User: A tyrosine at the end of a helix marks this site on a VOC family protein from Planctomycetota.

The target sequence is: MAKWSKAFWLNLVSTVAFTLTSLFRSPNMKLQPSFKTVTLGVVLGVGLFALTGAKEKQKPVSKPGDFTSTTVDFGIVCSDVERSVDFYTQAVGMTDLSSFDVDAGLAQAVGLTDNQPFKVHVLVLGKGDNATKVKLMEFQKAPGKKANQDFIHSTLGMRYTTIAVKDITVANMRMIAYGSMPLSKGLQEIPDGRFLGLYRDPDGNFIELVGPKSKK

The starting 92-residue minibinder is: MSKEDFLIEKLKEAIKNKNDKEKFKKAADEIDKVLKKEMGFKFSGDIIMNQPPKQKVMALYYSIMYYLVKLDEDSPEAKKLEEKLKELEDYI

Predicted starting complex, target first:
């Protein structure tokens, strides 16, 4: 966990600096998920739950409606699907798993398109049956419009994806090597001691990478 | 010539030719060929070639740094590559 600067915290409420760091400064937190939580100042405004002495036993949330997986998949409509497959495999490091066609009749019957056929490119984050899949597709004859993507708040909807990585320094090198410069001011420490880099995919969608920083 | 020496030689060519689109691409393609063979990863492409010269050079430098991170850090090859990349840092 990166160290919290007093000067940084004093600037947290400043409208000039929208950058934030906090949280766990204990050596125990760096070595493993903390079984103790120290009080966090104004971090994220949610800090009241950081108390060690009030640790609740982790209880199952309500019956989650017979979910058979604890992960979600999501789809991205691309202006150029081959370019997007290249980005998510080469820059991000996902695996190109498979592809399949959806005919126009099925696409319309399930409510996804107005009789447009498409091919789904399935990429996977990691391994295993529950690994998150990213589904990429393109509609050359019915191209979508770009929304305003200046900031995550510029358009309502699904606005960013967060991908946890083993080593954010290495992941950032890979992004830069691909030509995807971070939008963030370098790698930014976040409250849990990990670091965050913000990037765009080929269509301008926000990608957050988060993870521990290597010494090298 | 070792792979590490070759990568550094081509990076130097790319730095020297950062404003010459065709010479830069030639050096970048040679780097990419080695890196793809060694790691299955390629860095060069249309995205990089359309970037400003400084950003293109930075992308190539980081591609070789990424290769360095995959080497055994105690190997003579990794130590040599690290030294040579650091010598070039001021030109990025």
């Amino acid at each position: 966990m990166a160290k919290w600067s007093k000067a940084f915290w004093l600037n947290l409420v400043s409208t000039v600096a929208f950058t934030l760091t906090s949280l766990f400064r204990s050596p125990n937190m760096k070595l493993q998920p903390s079984f103790k939580t120290v009080t966090l100042g104004v971090v994220l405004g949610v800090g009241l739950f950081a108390l060690t002495g009030a640790k609740e036993k982790q209880k199952p949330v309500s019956k989650p409606g017979d979910f058979t997986s604890t992960t979600v998949d999501f789809g991205i409509v691309c202006s150029d699907v081959e370019r997007s497959v290249d980005f998510y495999t080469q820059a991000v490091g996902m695996t190109d798993l498979s592809s399949f066609d959806v005919d126009a009749g099925l696409a319309q019957a399930v409510g996804l398109t107005d009789n447009q056929p498409f091919k789904v490119h399935v990429l996977v984050l990691g391994k295993g049956d529950n690994a998150t899949k990213v589904k990429l597709m393109e509609f050359q004859k019915a191209p979508g419009k770009k929304a305003n993507q200046d900031f995550i708040h510029s358009t309502l909807g699904m606005r960013y994806t967060t991908i946890a990585v083993k080593d954010i320094t290495v992941a950032n090198m890979r992004m830069i090597a691909y030509g995807s410069m971070p939008l963030s001011k370098g790698l930014q420490e976040i409250p849990d001691g990990r670091f965050l880099g913000l990037y765009r995919d080929p269509d301008g969608n926000f990608i957050e990478l988060v993870g521990p920083k290597s010494k090298k | 010539m070792s792979k590490e020496d070759f990568l550094i030689e081509k990076l130097k060519e790319a730095i020297k030719n950062k404003n010459d689109k065709e010479k830069f691409k030639k050096a970048a393609d040679e780097i990419d060929k080695v890196l793809k063979k060694e790691m299955g990863f390629k860095f060069s492409g249309d995205i990089i070639m359309n970037q400003p010269p400084k950003q293109k050079v930075m992308a190539l430098y980081y591609s070789i740094m990424y290769y360095l991170v995959k080497l055994d850090e105690d190997s003579p090859e990794a130590k040599k590559l690290e030294e040579k990349l650091k010598e070039l840092e001021d030109y990025i």

How do they meet?

Model: The structures and every gain or loss in binding are computed, with no measurement to confirm them. The binder's fourth helix lies along the target from Val170 to Met181, while binder Phe43 and Ile47 rest against that tyrosine, Tyr178. Each variant is compared with its parent, the best design so far.

User: What does mutating binder lysine 42 to glutamine do?

Model: It is expected to reduce affinity sharply. Loop residue Lys42 hydrogen-bonds through its backbone to target Gln90. The variant cannot be placed reliably, so the cause is unclear.

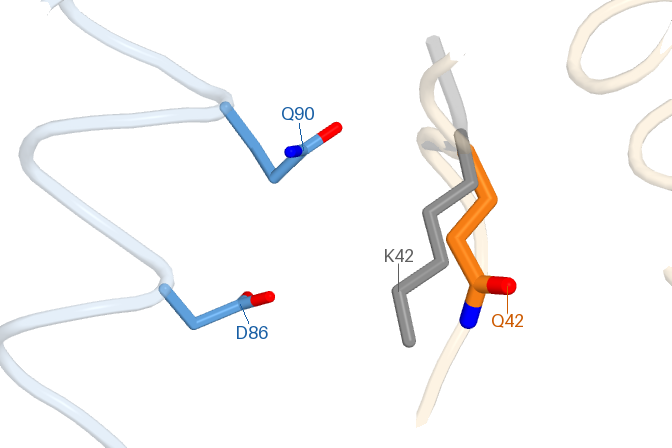
Lysine 42 (gray) to glutamine (orange) is overlaid on the parent's pose, with target Asp86 and Gln90 in blue. These views use one predicted model apiece and draw its polar contacts as dashes; the discussion ignores those that don't recur across predictions.

User: And phenylalanine 41 to tryptophan with lysine 70 to glutamine?

Model: This pair is expected to enhance affinity and becomes the parent. The loop's aromatic ring moves from target Gln90 and Arg174 to Ala177 and Tyr178. Binder Gln51 gains a hydrogen bond to the target's Gly179 backbone, while binder Ala59 loosens from Ala177. Position 70 has no steady contact either way, but neither mutation is tested alone.

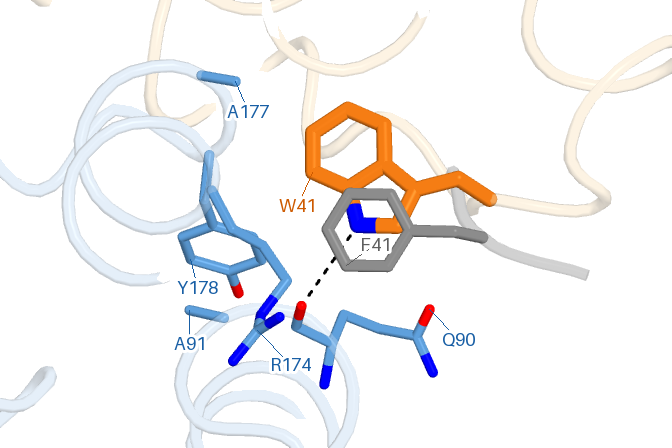
Phenylalanine 41 to tryptophan is shown with target Gln90, Arg174, Ala177 and Tyr178.

User: What about isoleucine 48 to leucine with tyrosine 66 to leucine?

Model: Reduced affinity is expected. In the fourth helix, Leu66 keeps the tyrosine's contacts with target Met173 and Arg174 but misses Val170, perhaps because it is shorter. Position 48 loses its faint contacts, the binder shifts, and its Gln51 hydrogen bond disappears.

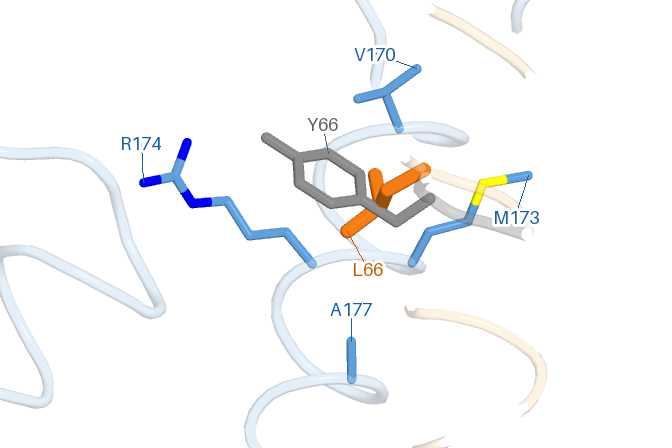
Tyrosine 66 to leucine appears beside target Val170, Met173 and Arg174.

User: Alanine 59 to serine?

Model: That is expected to enhance affinity, and it is kept. Alanine only grazes the target from the fourth helix, whereas serine hydrogen-bonds to the backbone of target Ile176. A hydroxyl probably suits this spot by adding a bond with little bulk.

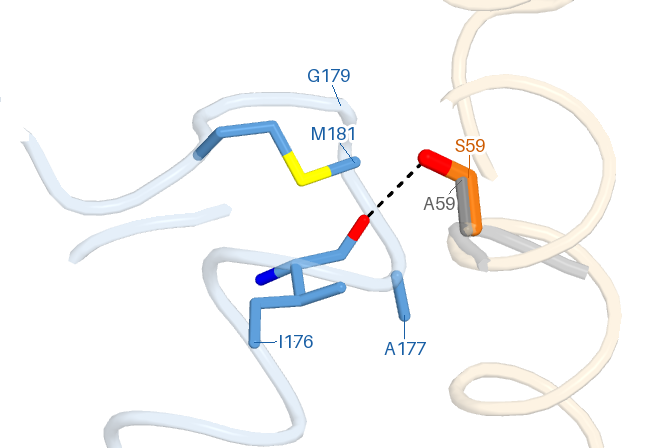
Alanine 59 to serine is drawn with target Ile176 and Ala177.

User: Glutamine 51 to phenylalanine?

Model: The mutation is expected to reduce affinity. Both side chains reach from a loop to target Gly179, and binder Lys42 gains contact with target Gln90, so the contacts leave the decline unexplained.

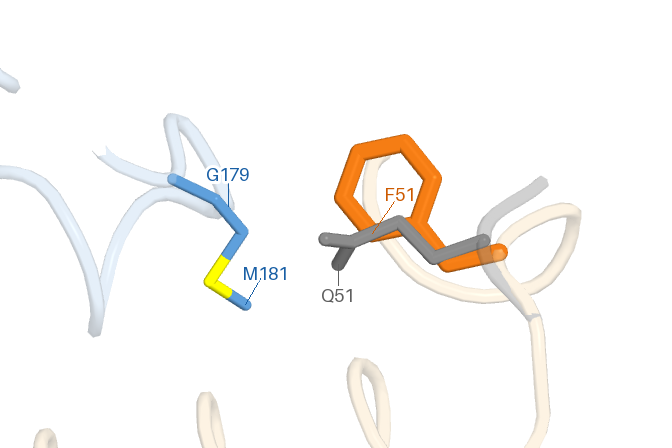
Glutamine 51 to phenylalanine is shown near target Gly179 and Met181.

User: How does isoleucine 47 to glutamate fare?

Model: Expected affinity falls. This third-helix position gains a salt bridge to target Arg83 and still touches Tyr178, but loses Gly179. In this parent, the charge pair apparently does not repay what isoleucine provides.

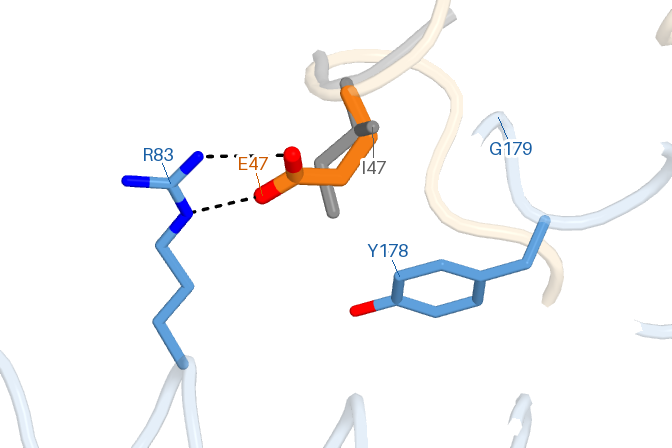
Isoleucine 47 to glutamate appears with target Arg83, Tyr178 and Gly179.

User: And isoleucine 48 to methionine?

Model: Enhanced affinity is expected, making this the new parent. Where isoleucine only brushes target Ala177 and Tyr178, methionine lies against Tyr178, and their backbones hydrogen-bond. The binder shifts, bringing its Tyr66 onto target Met173 and its Glu73 into a salt bridge with target Lys216. An unbranched side chain may let the third helix settle closer.

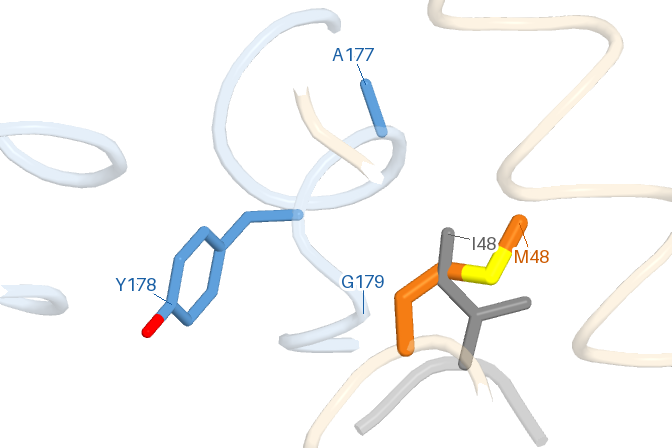
Isoleucine 48 to methionine is drawn beside target Ala177, Tyr178 and Gly179.

User: What does glutamine 51 to phenylalanine do in this parent?

Model: Here it is expected to reduce affinity greatly. Contact with target Gly179 persists, while binder Trp41 trades target Gln90 for Ala177 and binder Lys42 meets Gln90. None of this clearly explains so large a loss.

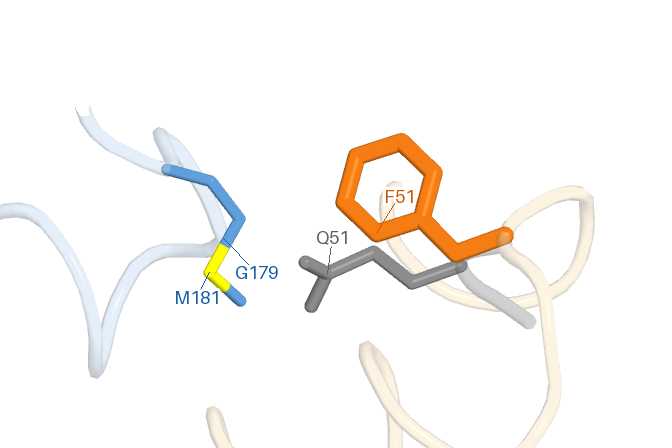
Glutamine 51 to phenylalanine appears with target Gly179 and Met181.

User: Aspartate 46 to glutamine together with serine 59 to asparagine?

Model: A large reduction in affinity is expected. Position 46, in the third helix, loses its charge and its salt bridge to target Arg83. Asn59, perhaps too bulky, lacks serine's bond to target Ile176. Binder Phe43 and Gln51 also lose contacts, and the blame cannot be divided between the mutations.

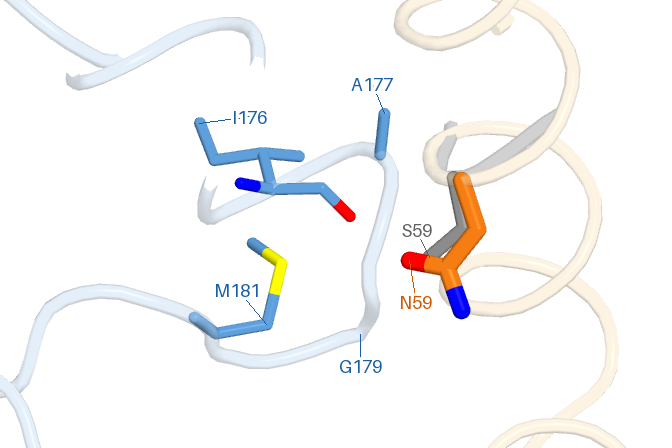
Serine 59 to asparagine is shown near target Ile176 and Ala177, with the parent overlaid on the variant's pose.

User: Glutamine 51 to methionine?

Model: This is expected to reduce affinity. Methionine reaches target Met181 as well as Gly179, but the binder shifts and its Phe43 leaves target Tyr178. Since phenylalanine also fares poorly, glutamine's polar amide may matter here.

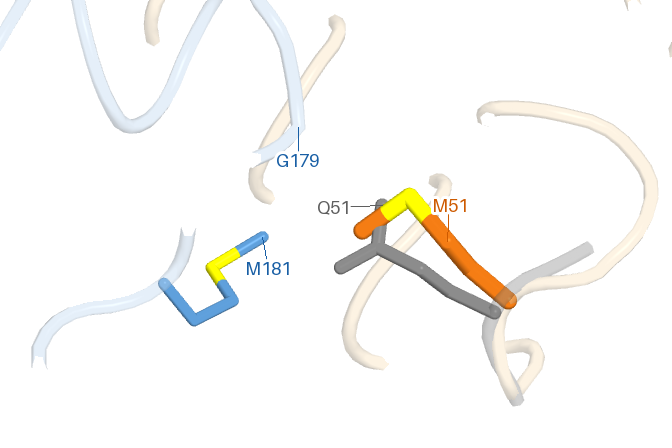
Glutamine 51 to methionine appears near target Gly179 and Met181, with the parent overlaid on the variant's pose.

User: What about isoleucine 47 to tyrosine with valine 69 to leucine?

Model: Together they are expected to reduce affinity. Tyr47 exchanges target Arg83 for Ser180, and Leu69, in the fourth helix, keeps target Met173 but loses Val170. Binder Met65 and Tyr66 also leave Met173. Disturbed hydrophobic packing is a plausible cause, though either mutation could be responsible.

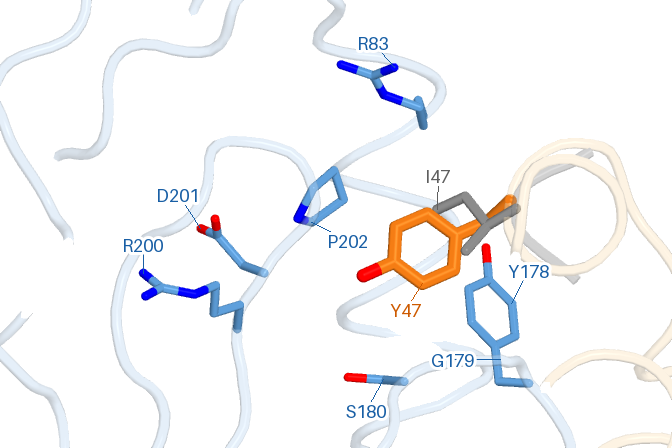
Isoleucine 47 to tyrosine is drawn among target Arg83, Tyr178, Ser180 and Pro202.

User: And tryptophan 41 to phenylalanine with isoleucine 47 to glutamate?

Model: The combination is expected to enhance affinity, and both carry forward. Phe41 only skims target Gln90, where tryptophan rests in the parent. Glu47 stays against target Arg83 and Tyr178 and adds a salt bridge to Arg83, giving up Gly179 and Pro202. Glutamate alone is unfavorable in the earlier parent, so its effect may depend on Met48 or Phe41, or the gain may come from position 41.

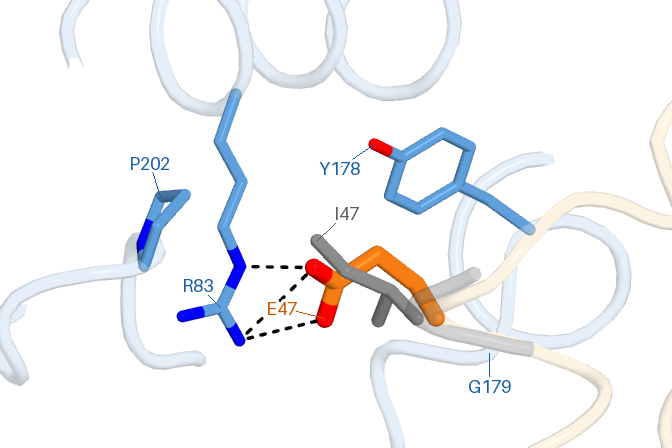
Isoleucine 47 to glutamate is shown with target Arg83, Tyr178, Gly179 and Pro202.

User: Glutamate 47 to tryptophan?

Model: Affinity is expected to stay about the same, so the parent stands. Tryptophan gives up the salt bridge but spreads across a target patch including Phe87, Tyr178 and Pro202, and hydrogen-bonds to the Gly179 backbone. Binder Met48 loses its backbone bond, so gains and losses may cancel.

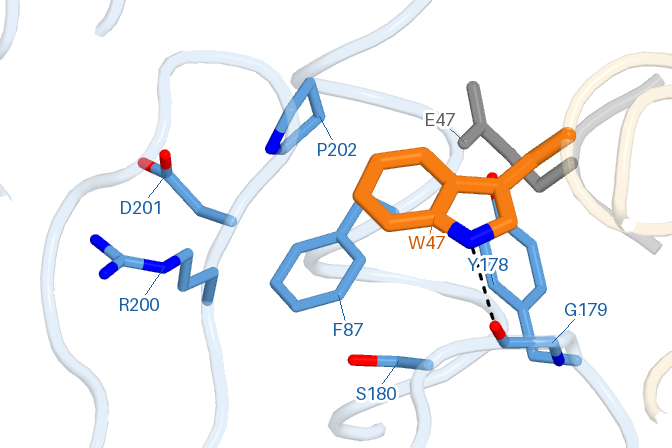
Glutamate 47 to tryptophan appears among target Phe87, Tyr178, Gly179 and Pro202.

User: Glutamine 55 to leucine?

Model: It is expected to reduce affinity steeply. Gln55, in the fourth helix, leans on target Met181. Leucine might seem a natural partner for methionine, but the variant has no dependable placement from which to read a cause.

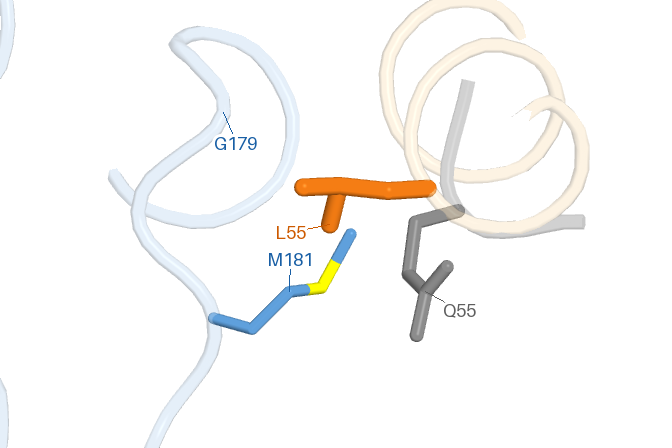
Glutamine 55 to leucine is overlaid on the parent's pose beside target Gly179 and Met181.

User: Glutamate 47 to proline?

Model: Essentially unchanged affinity is expected, and glutamate stays. Proline touches target Tyr178 without reaching Arg83, which suggests that the salt bridge is dispensable.

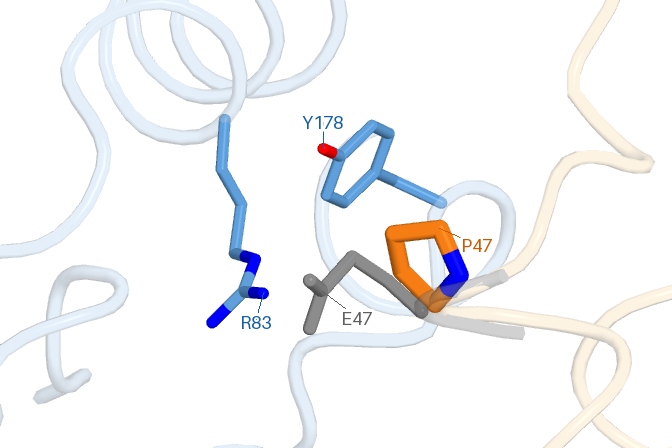
Glutamate 47 to proline is drawn with target Arg83 and Tyr178.

User: Serine 63 to alanine with methionine 65 to glutamine?

Model: These fourth-helix mutations are expected to reduce affinity. Ala63 sits more firmly on target Ala177 than serine does, and Gln65 still meets Met173. However, the binder shifts, its Phe43 leaves target Arg174 and Tyr178, and its Met48 loses the backbone bond. Those indirect losses may explain the decline.

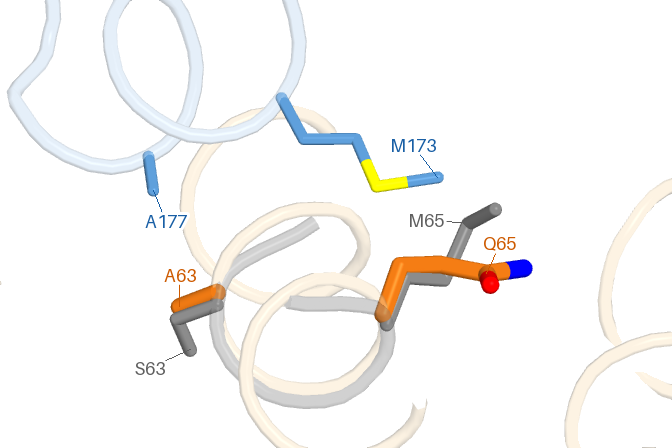
Serine 63 to alanine and methionine 65 to glutamine appear with target Met173 and Ala177.

User: Which design is best overall?

Model: The one carrying Glu47, Met48, Ser59 and Gln70, with Phe41 restored. Its modelled interface is confident, and its expected affinity is greatly enhanced over the start.

Its sequence is: MSKEDFLIEKLKEAIKNKNDKEKFKKAADEIDKVLKKEMGFKFSGDEMMNQPPKQKVMSLYYSIMYYLVQLDEDSPEAKKLEEKLKELEDYI

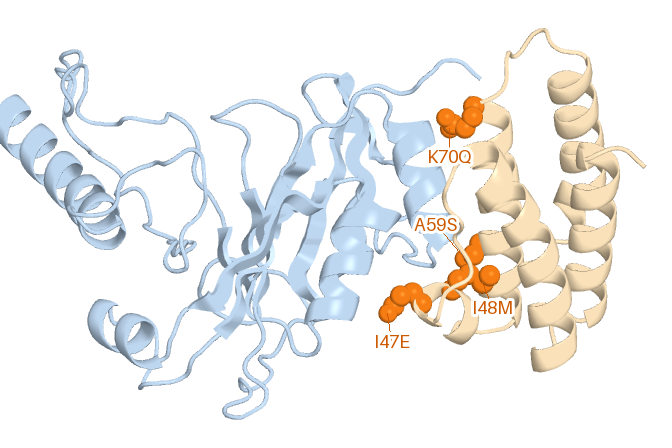
The final complex shows the target in pale blue and the binder in pale orange, with side chains that differ from the start as orange spheres.

User: What does this target want from a binder?

Model: The predictions favor a hydrophobic and aromatic face, made of binder Met58, Tyr62, Met65, Tyr66 and Val69, along target Val170, Met173, Ile176 and Ala177, with binder Phe43 against Tyr178. They also favor hydrogen bonds to the backbone where that target helix ends, from a small serine at binder position 59 and the main chain of Met48.

Binder position 47 accepts glutamate, tryptophan or proline in the final setting, each touching target Tyr178. The predictions favor keeping binder Lys42 and avoiding hydrophobic replacements for Gln51 and Gln55. Less certainly, since the evidence comes from paired mutations, they favor retaining binder Asp46 and avoiding leucines at 66 and 69, which lose target Val170.